Client: The site on the bacterial phosphohistidine phosphatase SixA mixes a nonpolar patch of proline, alanine and methionine with arginines and glutamates. How does a minibinder cover the one while accommodating the charges of the others?

The target is: MIYLVHHGQATDATVSAQRPLTTFGQRAVERLAGRLVEQGICPAEIWHSGKLRARQTGNVLLTRCNPDAQFVMVRGLQPADPSDIMADRLAGEQREIMLIGHMPNLPRLLRRLIGRIGDKHEIEFPPHGVVALESNDGGMTWREQWRCGNSD

The starting binder is: LDFLFRYGNYLALSDAQKDEVVDALYEFFQRDGFTRREARLYLEYNMPDYLLNSADIQALIDDLNRKFAQ

Computed backbone of the complex, before any changes:
């Protein structure tokens, strides 16, 4: 299982140049984390883009779901990164990993991972939500197991 | 993209400067195969990094949509 997570709501740069999570965004991520904990989700690793909003989101998930998880910045999760970077890295992956990313990289990555490329497969990603992917062949192919929006 | 976000309000740019910004963004999105929707998502979620307000971002989205429609 891997989990694609859109970071929580962030401020604009006029409030703070680093665009941290808003109070609302922090609370929403805390609620999301609570739902993931209730499902027994305990990631071995949490990967983020390095942007403050992704790191803060990842830190809530780390603290709530598995404080012992490896919490690292990885390439391929920036908003405009090609989806092939992360798709190639996930090939053969068998560990439980949360990936904290951005729009539109996440919907592009999701489409790439589930093997649906074409004009009829423009895929929605739940804003500030999570999409769970399962592999039954050791990380070679992926299918969506479930998704959770953040609209409560 | 560096020069696009260096200074200030999109709406305050001259028409020639706006065209330059839109053309550079269009080429950026076309190079990486972004759909119109994906380009809009990029602008909505990530242009605040560059001190653009919502009115500037919406105007930029509108101008870019016209470029995609060509």
């Amino acid at each position: 299982m891997i989990y694609l997570v859109h970071h929580g709501q962030a401020t604009d740069a006029t409030v703070s140049a680093q665009r941290p999570l808003t109070t609302f965004g922090q609370r929403a991520v805390e609620r999301l984390a609570g739902r993931l904990v209730e499902q027994g989700i305990c990631p071995a690793e949490i990967w983020h883009s390095g942007k403050l909003r992704a790191r803060q989101t990842g830190n809530v998930l780390l603290t709530r779901c598995n404080p012992d998880a490896q919490f690292v910045m990885v390439r391929g999760l920036q908003p405009a990164d090609p989806s092939d970077i992360m798709a190639d890295r996930l090939a053969g992956e068998q560990r439980e990993i949360m990936l904290i990313g951005h729009m539109p990289n996440l919907p592009r990555l999701l489409r790439r991972l589930i093997g649906r490329i074409g004009d009829k497969h423009e895929i929605e990603f739940p804003p500030h939500g999570v999409v769970a992917l399962e592999s039954n062949d050791g990380g070679m192919t992926w299918r969506e197991q479930w998704r959770c929006g953040n609209s409560d | 993209l560096d020069f696009l976000f260096r200074y200030g309000n999109y709406l305050a740019l001259s028409d020639a400067q706006k065209d330059e910004v839109v053309d550079a963004l269009y080429e950026f999105f076309q190079r990486d195969g972004f759909t119109r929707r994906e380009a809009r998502l990029y602008l909505e979620y990530n242009m605040p990094d560059y001190l653009l307000n919502s009115a500037d971002i919406q105007a930029l989205i509108d101008d870019l949509n016209r470029k995609f429609a060509q």

Consultant: We can compare each mutant with the incumbent, the best design so far. All structures and binding outcomes here are computed, not measured.

Client: The binder's loop residue Thr35 rests against the target's Glu122 and hydrogen-bonds to it. What would you expect from T35R?

Consultant: Expect much weaker binding. No reliable pose emerges. A long arginine probably cannot reproduce threonine's close fit, despite complementing the glutamate's charge.

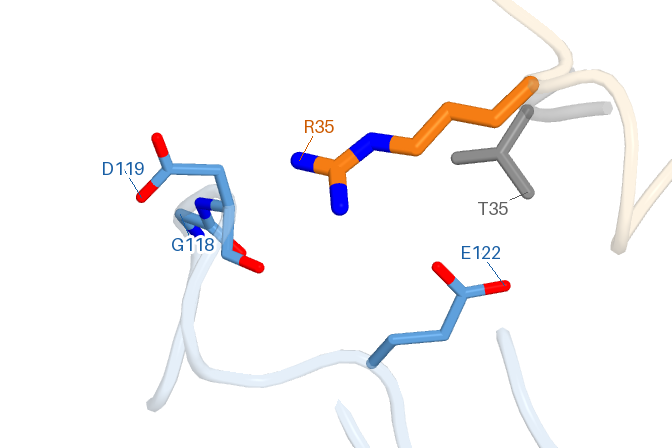
T35R overlaid on the incumbent's pose, with the old side chain gray, the new one orange, and target Gly118, Asp119 and Glu122 blue. The close-ups each come from a single predicted structure, whose polar contacts are dashed; the description keeps to bonds found in a majority of the models.

Client: In binder helix 3, Tyr42 covers target Pro79, Ala80 and Pro104. Binder Asn46 touches Pro79 and hydrogen-bonds to target Arg53 and the Met103 backbone. Is Y42F with N46D bad news?

Consultant: Yes, very bad news for predicted binding, with no dependable pose. Aspartate lacks asparagine's hydrogen-bond donor, which may matter, but this pair alone cannot assign blame.

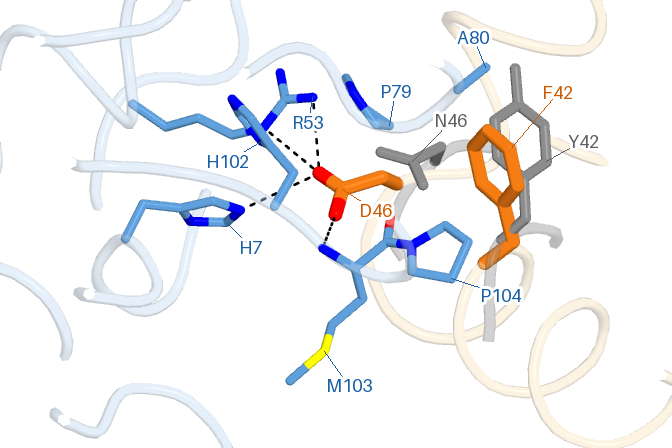
Y42F and N46D near target Arg53, Pro79, Ala80, Met103 and Pro104.

Client: Leu51, in a binder loop, leans on target Ala13. Is L51G an upgrade or a downgrade?

Consultant: A predicted upgrade, and it becomes the incumbent. Glycine only grazes Ala13, so contacts don't explain the gain. Perhaps the loop benefits from greater backbone freedom.

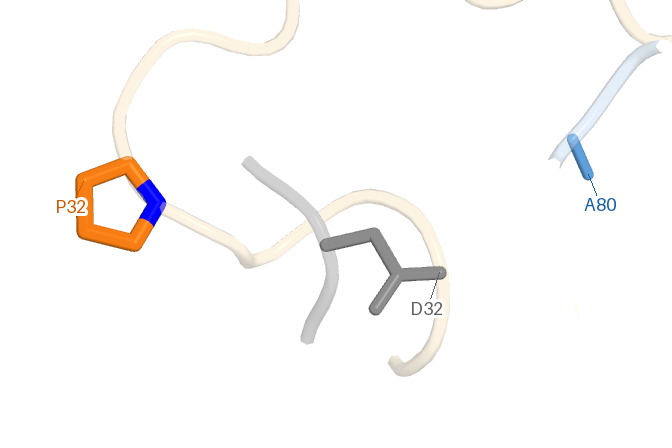
D32P overlaid on the incumbent's pose near target Ala80.

Client: Let me step back to the mutant that precedes L51G, made on the starting design. Asp32, in binder helix 2, hydrogen-bonds through its backbone to target Arg108. How does D32P affect the favourability of binding?

Consultant: It goes down sharply in the prediction, with no convincing pose, so D32P is not carried forward. Proline may distort the helix end that presents this backbone to Arg108. The incumbent from here is the L51G mutant.

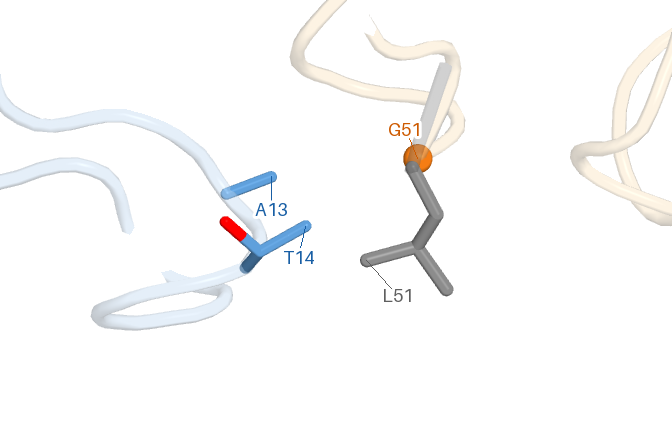
L51G beside target Ala13 and Thr14.

Client: Arg37, in binder helix 3, lies against target Glu122. What would you expect from R37H?

Consultant: Expect roughly unchanged binding, so the incumbent stays. Histidine keeps that contact and hydrogen-bonds to target Glu124, suggesting that arginine is not essential here.

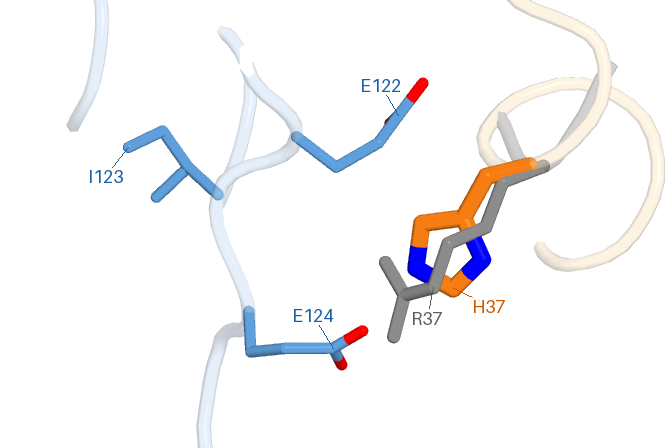
R37H with target Glu122, Ile123 and Glu124.

Client: Binder Asp32 still has its backbone bond to target Arg108. Is D32K bad news?

Consultant: No, it's good news for predicted binding, and D32K joins L51G in the incumbent. Lysine keeps that bond and adds a hydrogen bond to the backbone of target Ala80. Its reach and its donor group, which aspartate lacks, probably explain the gain.

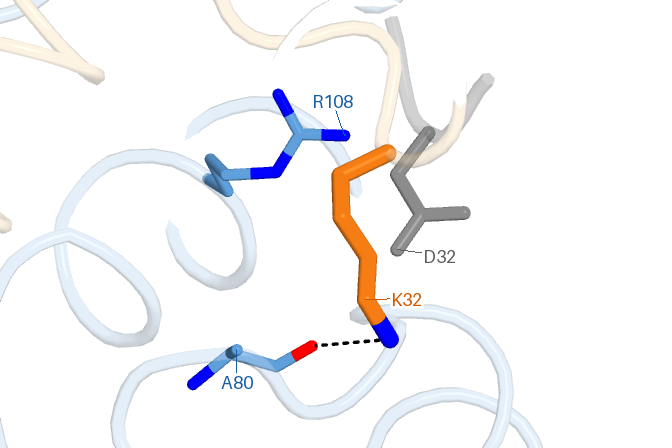
D32K with target Ala80 and Arg108.

Client: In binder helix 3, Glu38 touches target Pro104 and forms salt bridges with Arg108 and Arg111. Binder Tyr45 sits against target His6 and Met103, its backbone bonding to Arg19. Is E38F with Y45W an upgrade or a downgrade?

Consultant: A large predicted downgrade, without a trustworthy pose. Phenylalanine cannot form those salt bridges, and tryptophan may crowd the tyrosine's site. Either could be responsible.

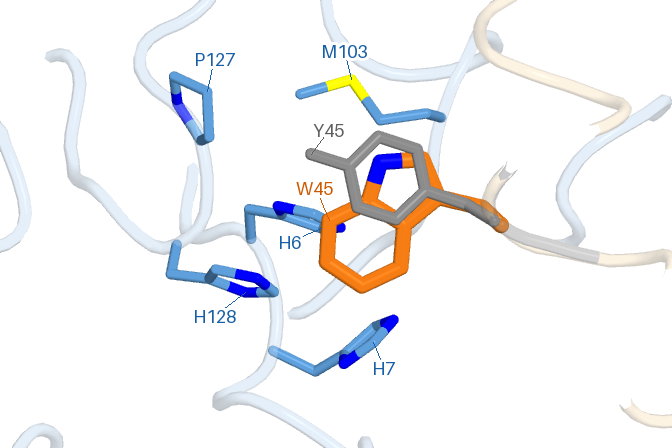
Y45W overlaid on the incumbent's pose near target His6, Met103, Pro127 and His128.

Client: Binder Arg37 now contacts target Glu122 and Glu124, forming a salt bridge with the former, while binder Glu38 pairs with its arginines. How do R37G and E38D together affect favourability?

Consultant: It is essentially unaffected in the prediction, and neither is kept. Glycine hardly reaches Glu122, but aspartate preserves the bridges to target Arg108 and Arg111. Binder Pro48 gains contacts with target Asp12 and Ala13, and binder Asp49 settles against target Arg19, which may offset any loss.

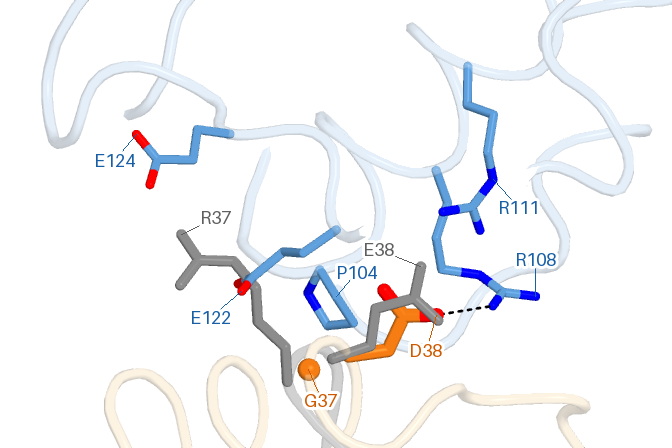
R37G and E38D with target Arg108, Arg111, Glu122 and Glu124.

Client: The binder's loop residue Leu52 just brushes target Asp12, and Leu64 in its helix 4 has no lasting target contact. What would you expect from L52F with L64I?

Consultant: Expect stronger binding, probably, and both enter the incumbent. Neither new residue holds a target contact, though binder Pro48 now meets Asp12. The effect may be indirect, through the binder's shape, and neither substitution can be credited alone.

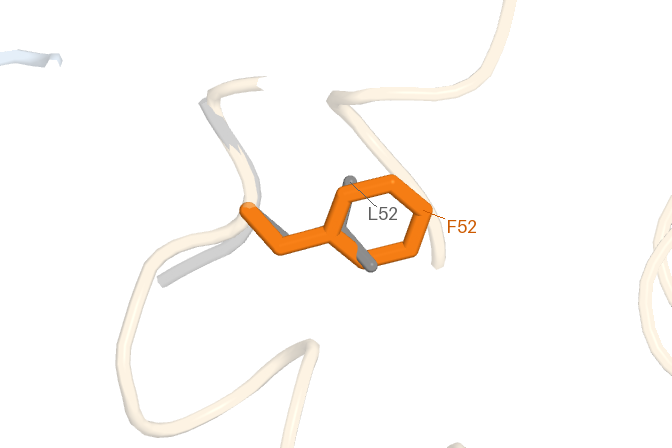
L52F, with no target residue close enough to be drawn.

Client: Binder Tyr42 covers target Pro79, Ala80 and Pro104. Is Y42F by itself bad news?

Consultant: No, neither good nor bad for predicted binding, so tyrosine stays. Phenylalanine covers the same residues, suggesting that the hydroxyl is dispensable. That points toward N46D as the trouble in the earlier pair, although the background differs.

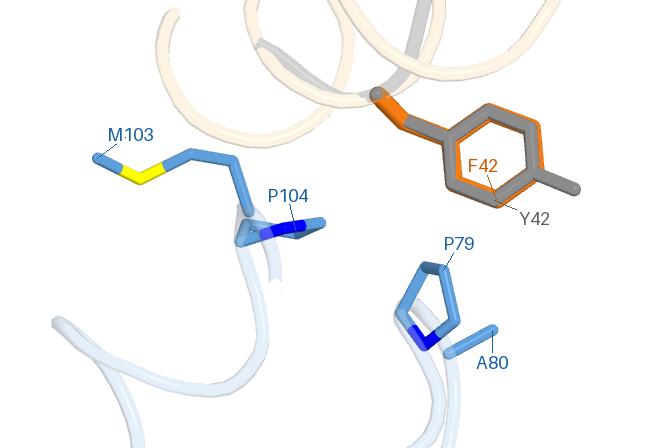
Y42F with target Pro79, Ala80, Met103 and Pro104.

Client: Binder Lys32 hydrogen-bonds to target Ala80 and Arg108, and binder Glu38 bridges to target Arg108 and Arg111. Is K32R with E38G an upgrade or a downgrade?

Consultant: A steep predicted downgrade, and the binder sits differently. Its Arg32 now meets target Gly40, Cys42 and Glu96, while its Gly38 skims target Pro67 and Asp68. Losing the acidic anchor plausibly unseats the original pose, though K32R may contribute.

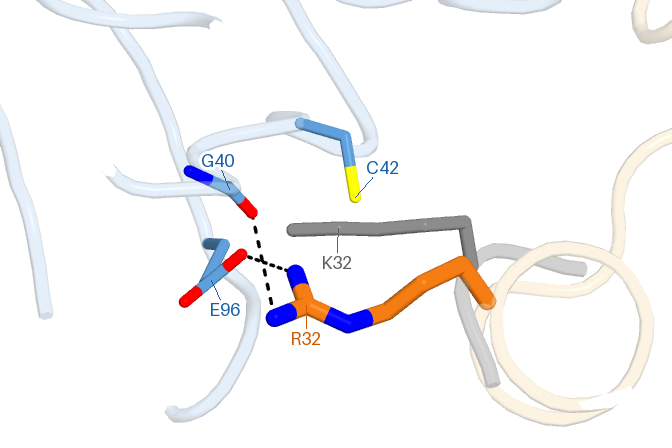
K32R near target Gly40, Cys42 and Glu96, with the old binder overlaid on the mutant's pose.

Client: Binder Asn46 touches target Pro79 and bonds to Arg53 and the Met103 backbone. How does N46R affect favourability?

Consultant: Computed favourability falls a long way, and no pose is credible. Arginine is probably too long for this polar niche, and it brings positive charge close to Arg53.

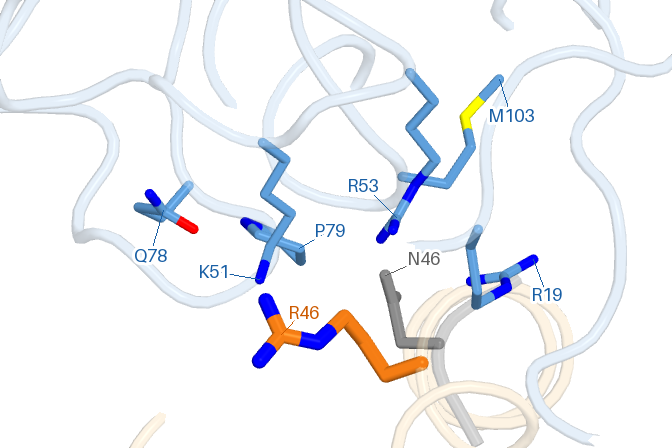
N46R overlaid on the incumbent's pose near target Arg19, Lys51, Arg53, Pro79 and Met103.

Client: Phe34, in a binder loop, nestles against target Ala80, Pro104 and Arg108. What would you expect from F34D?

Consultant: Expect far weaker binding. Aspartate forms a salt bridge with Arg108, but the ring's packing is gone. Binder Gly33, Leu41 and Pro48 also lose their contacts with target Arg108, Met103 and Asp12, respectively. A charge pair apparently cannot replace the nonpolar cover that helps seat the interface.

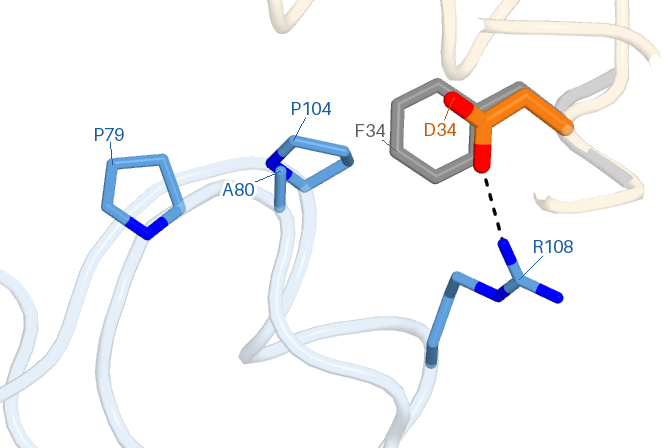
F34D with target Pro79, Ala80, Pro104 and Arg108.

Client: Binder Arg37 lies along target Glu122 and pairs with Glu124, while binder Tyr42 spans target Pro79, Ala80 and Pro104. Is R37M with Y42A bad news?

Consultant: Yes, predicted binding is much worse. Methionine touches Glu122 and bonds to it through the backbone, but alanine reaches only Pro104. Since position 37 tolerates other substitutions, the missing ring is the likelier cause, though it is not isolated here.

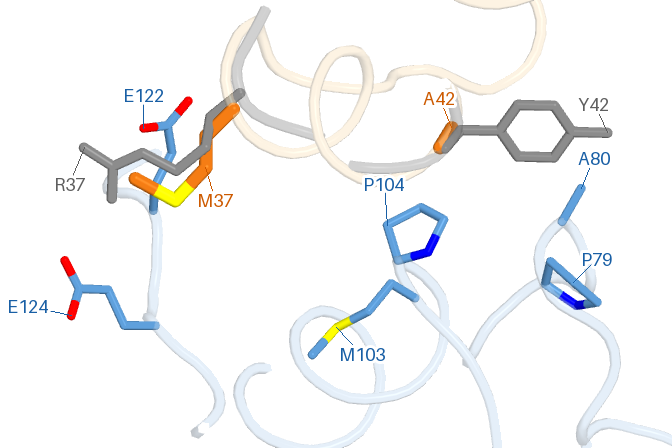
R37M and Y42A with target Pro79, Ala80, Pro104, Glu122 and Glu124.

Client: Binder Glu38 pairs with target Arg108 and Arg111, and binder Tyr45 contacts target His6, Met103 and Arg19. Is E38D with Y45K an upgrade or a downgrade?

Consultant: A major predicted downgrade, with no settled pose. E38D is tolerated alongside R37G, so suspicion falls on Y45K, which trades an aromatic surface for a positive charge in an arginine-rich neighbourhood.

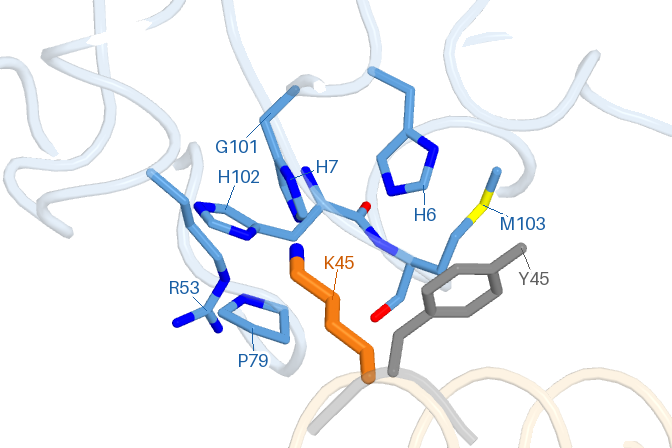
Y45K overlaid on the incumbent's pose near target His6, Arg53, Pro79 and Met103.

Client: Binder Tyr42 covers the target's proline patch, and binder Asn46 bonds to target Arg53 and Met103. How do Y42S and N46L together affect favourability?

Consultant: It drops greatly in the prediction, leaving the binder's placement uncertain. Serine offers little nonpolar cover, and leucine's side chain cannot hydrogen-bond, so either or both may be responsible.

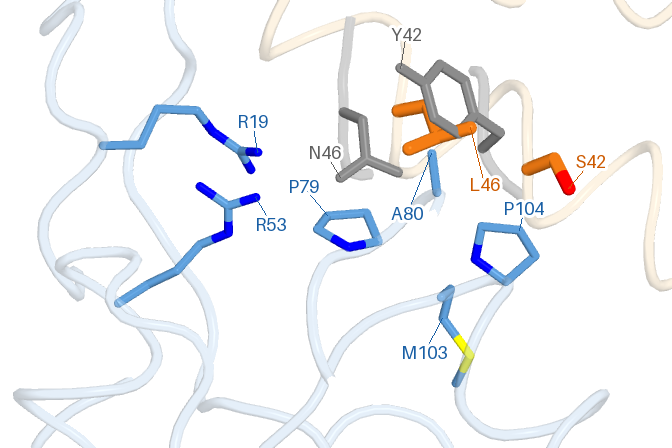
Y42S and N46L with target Arg53, Pro79, Ala80, Met103 and Pro104.

Client: Which design is best overall?

Consultant: The one carrying D32K, L51G, L52F and L64I. It is predicted to bind far better than the start, with a confidently modelled interface.

Its sequence is: LDFLFRYGNYLALSDAQKDEVVDALYEFFQRKGFTRREARLYLEYNMPDYGFNSADIQALIDDINRKFAQ

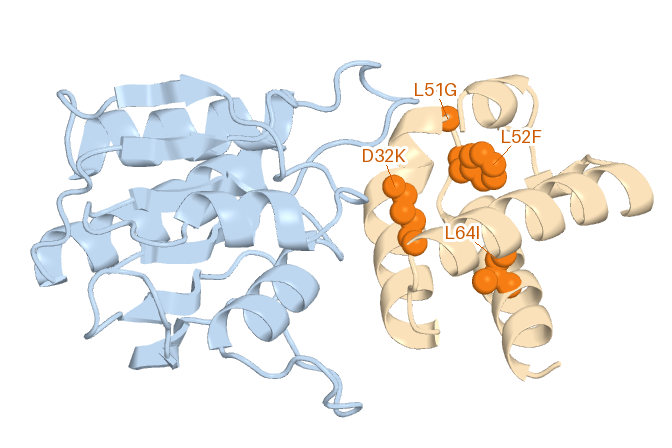
The whole final complex, with the target pale blue, the binder pale orange and the side chains that differ from the start as orange spheres.

Client: What does this target want from a binder?

Consultant: The predictions favor aromatic rings at binder positions 34 and 42, over target Ala80 and Pro104, with tyrosine or phenylalanine serving at 42. They probably also favor tyrosine at 45, against target His6 and Met103. Around these, the binder does best with an acid at 38 facing target Arg108 and Arg111, asparagine at 46, threonine at 35 and lysine at 32. Binder position 37 is permissive, while glycine at 51 and the Phe52 and Ile64 pair help for less clear reasons.

They disfavor proline at binder position 32, aspartate at 34, and arginine at 35 or 46. Judging only from paired substitutions, they also warn against losing the acid at 38, shrinking the side chain at 42 or putting lysine at 45.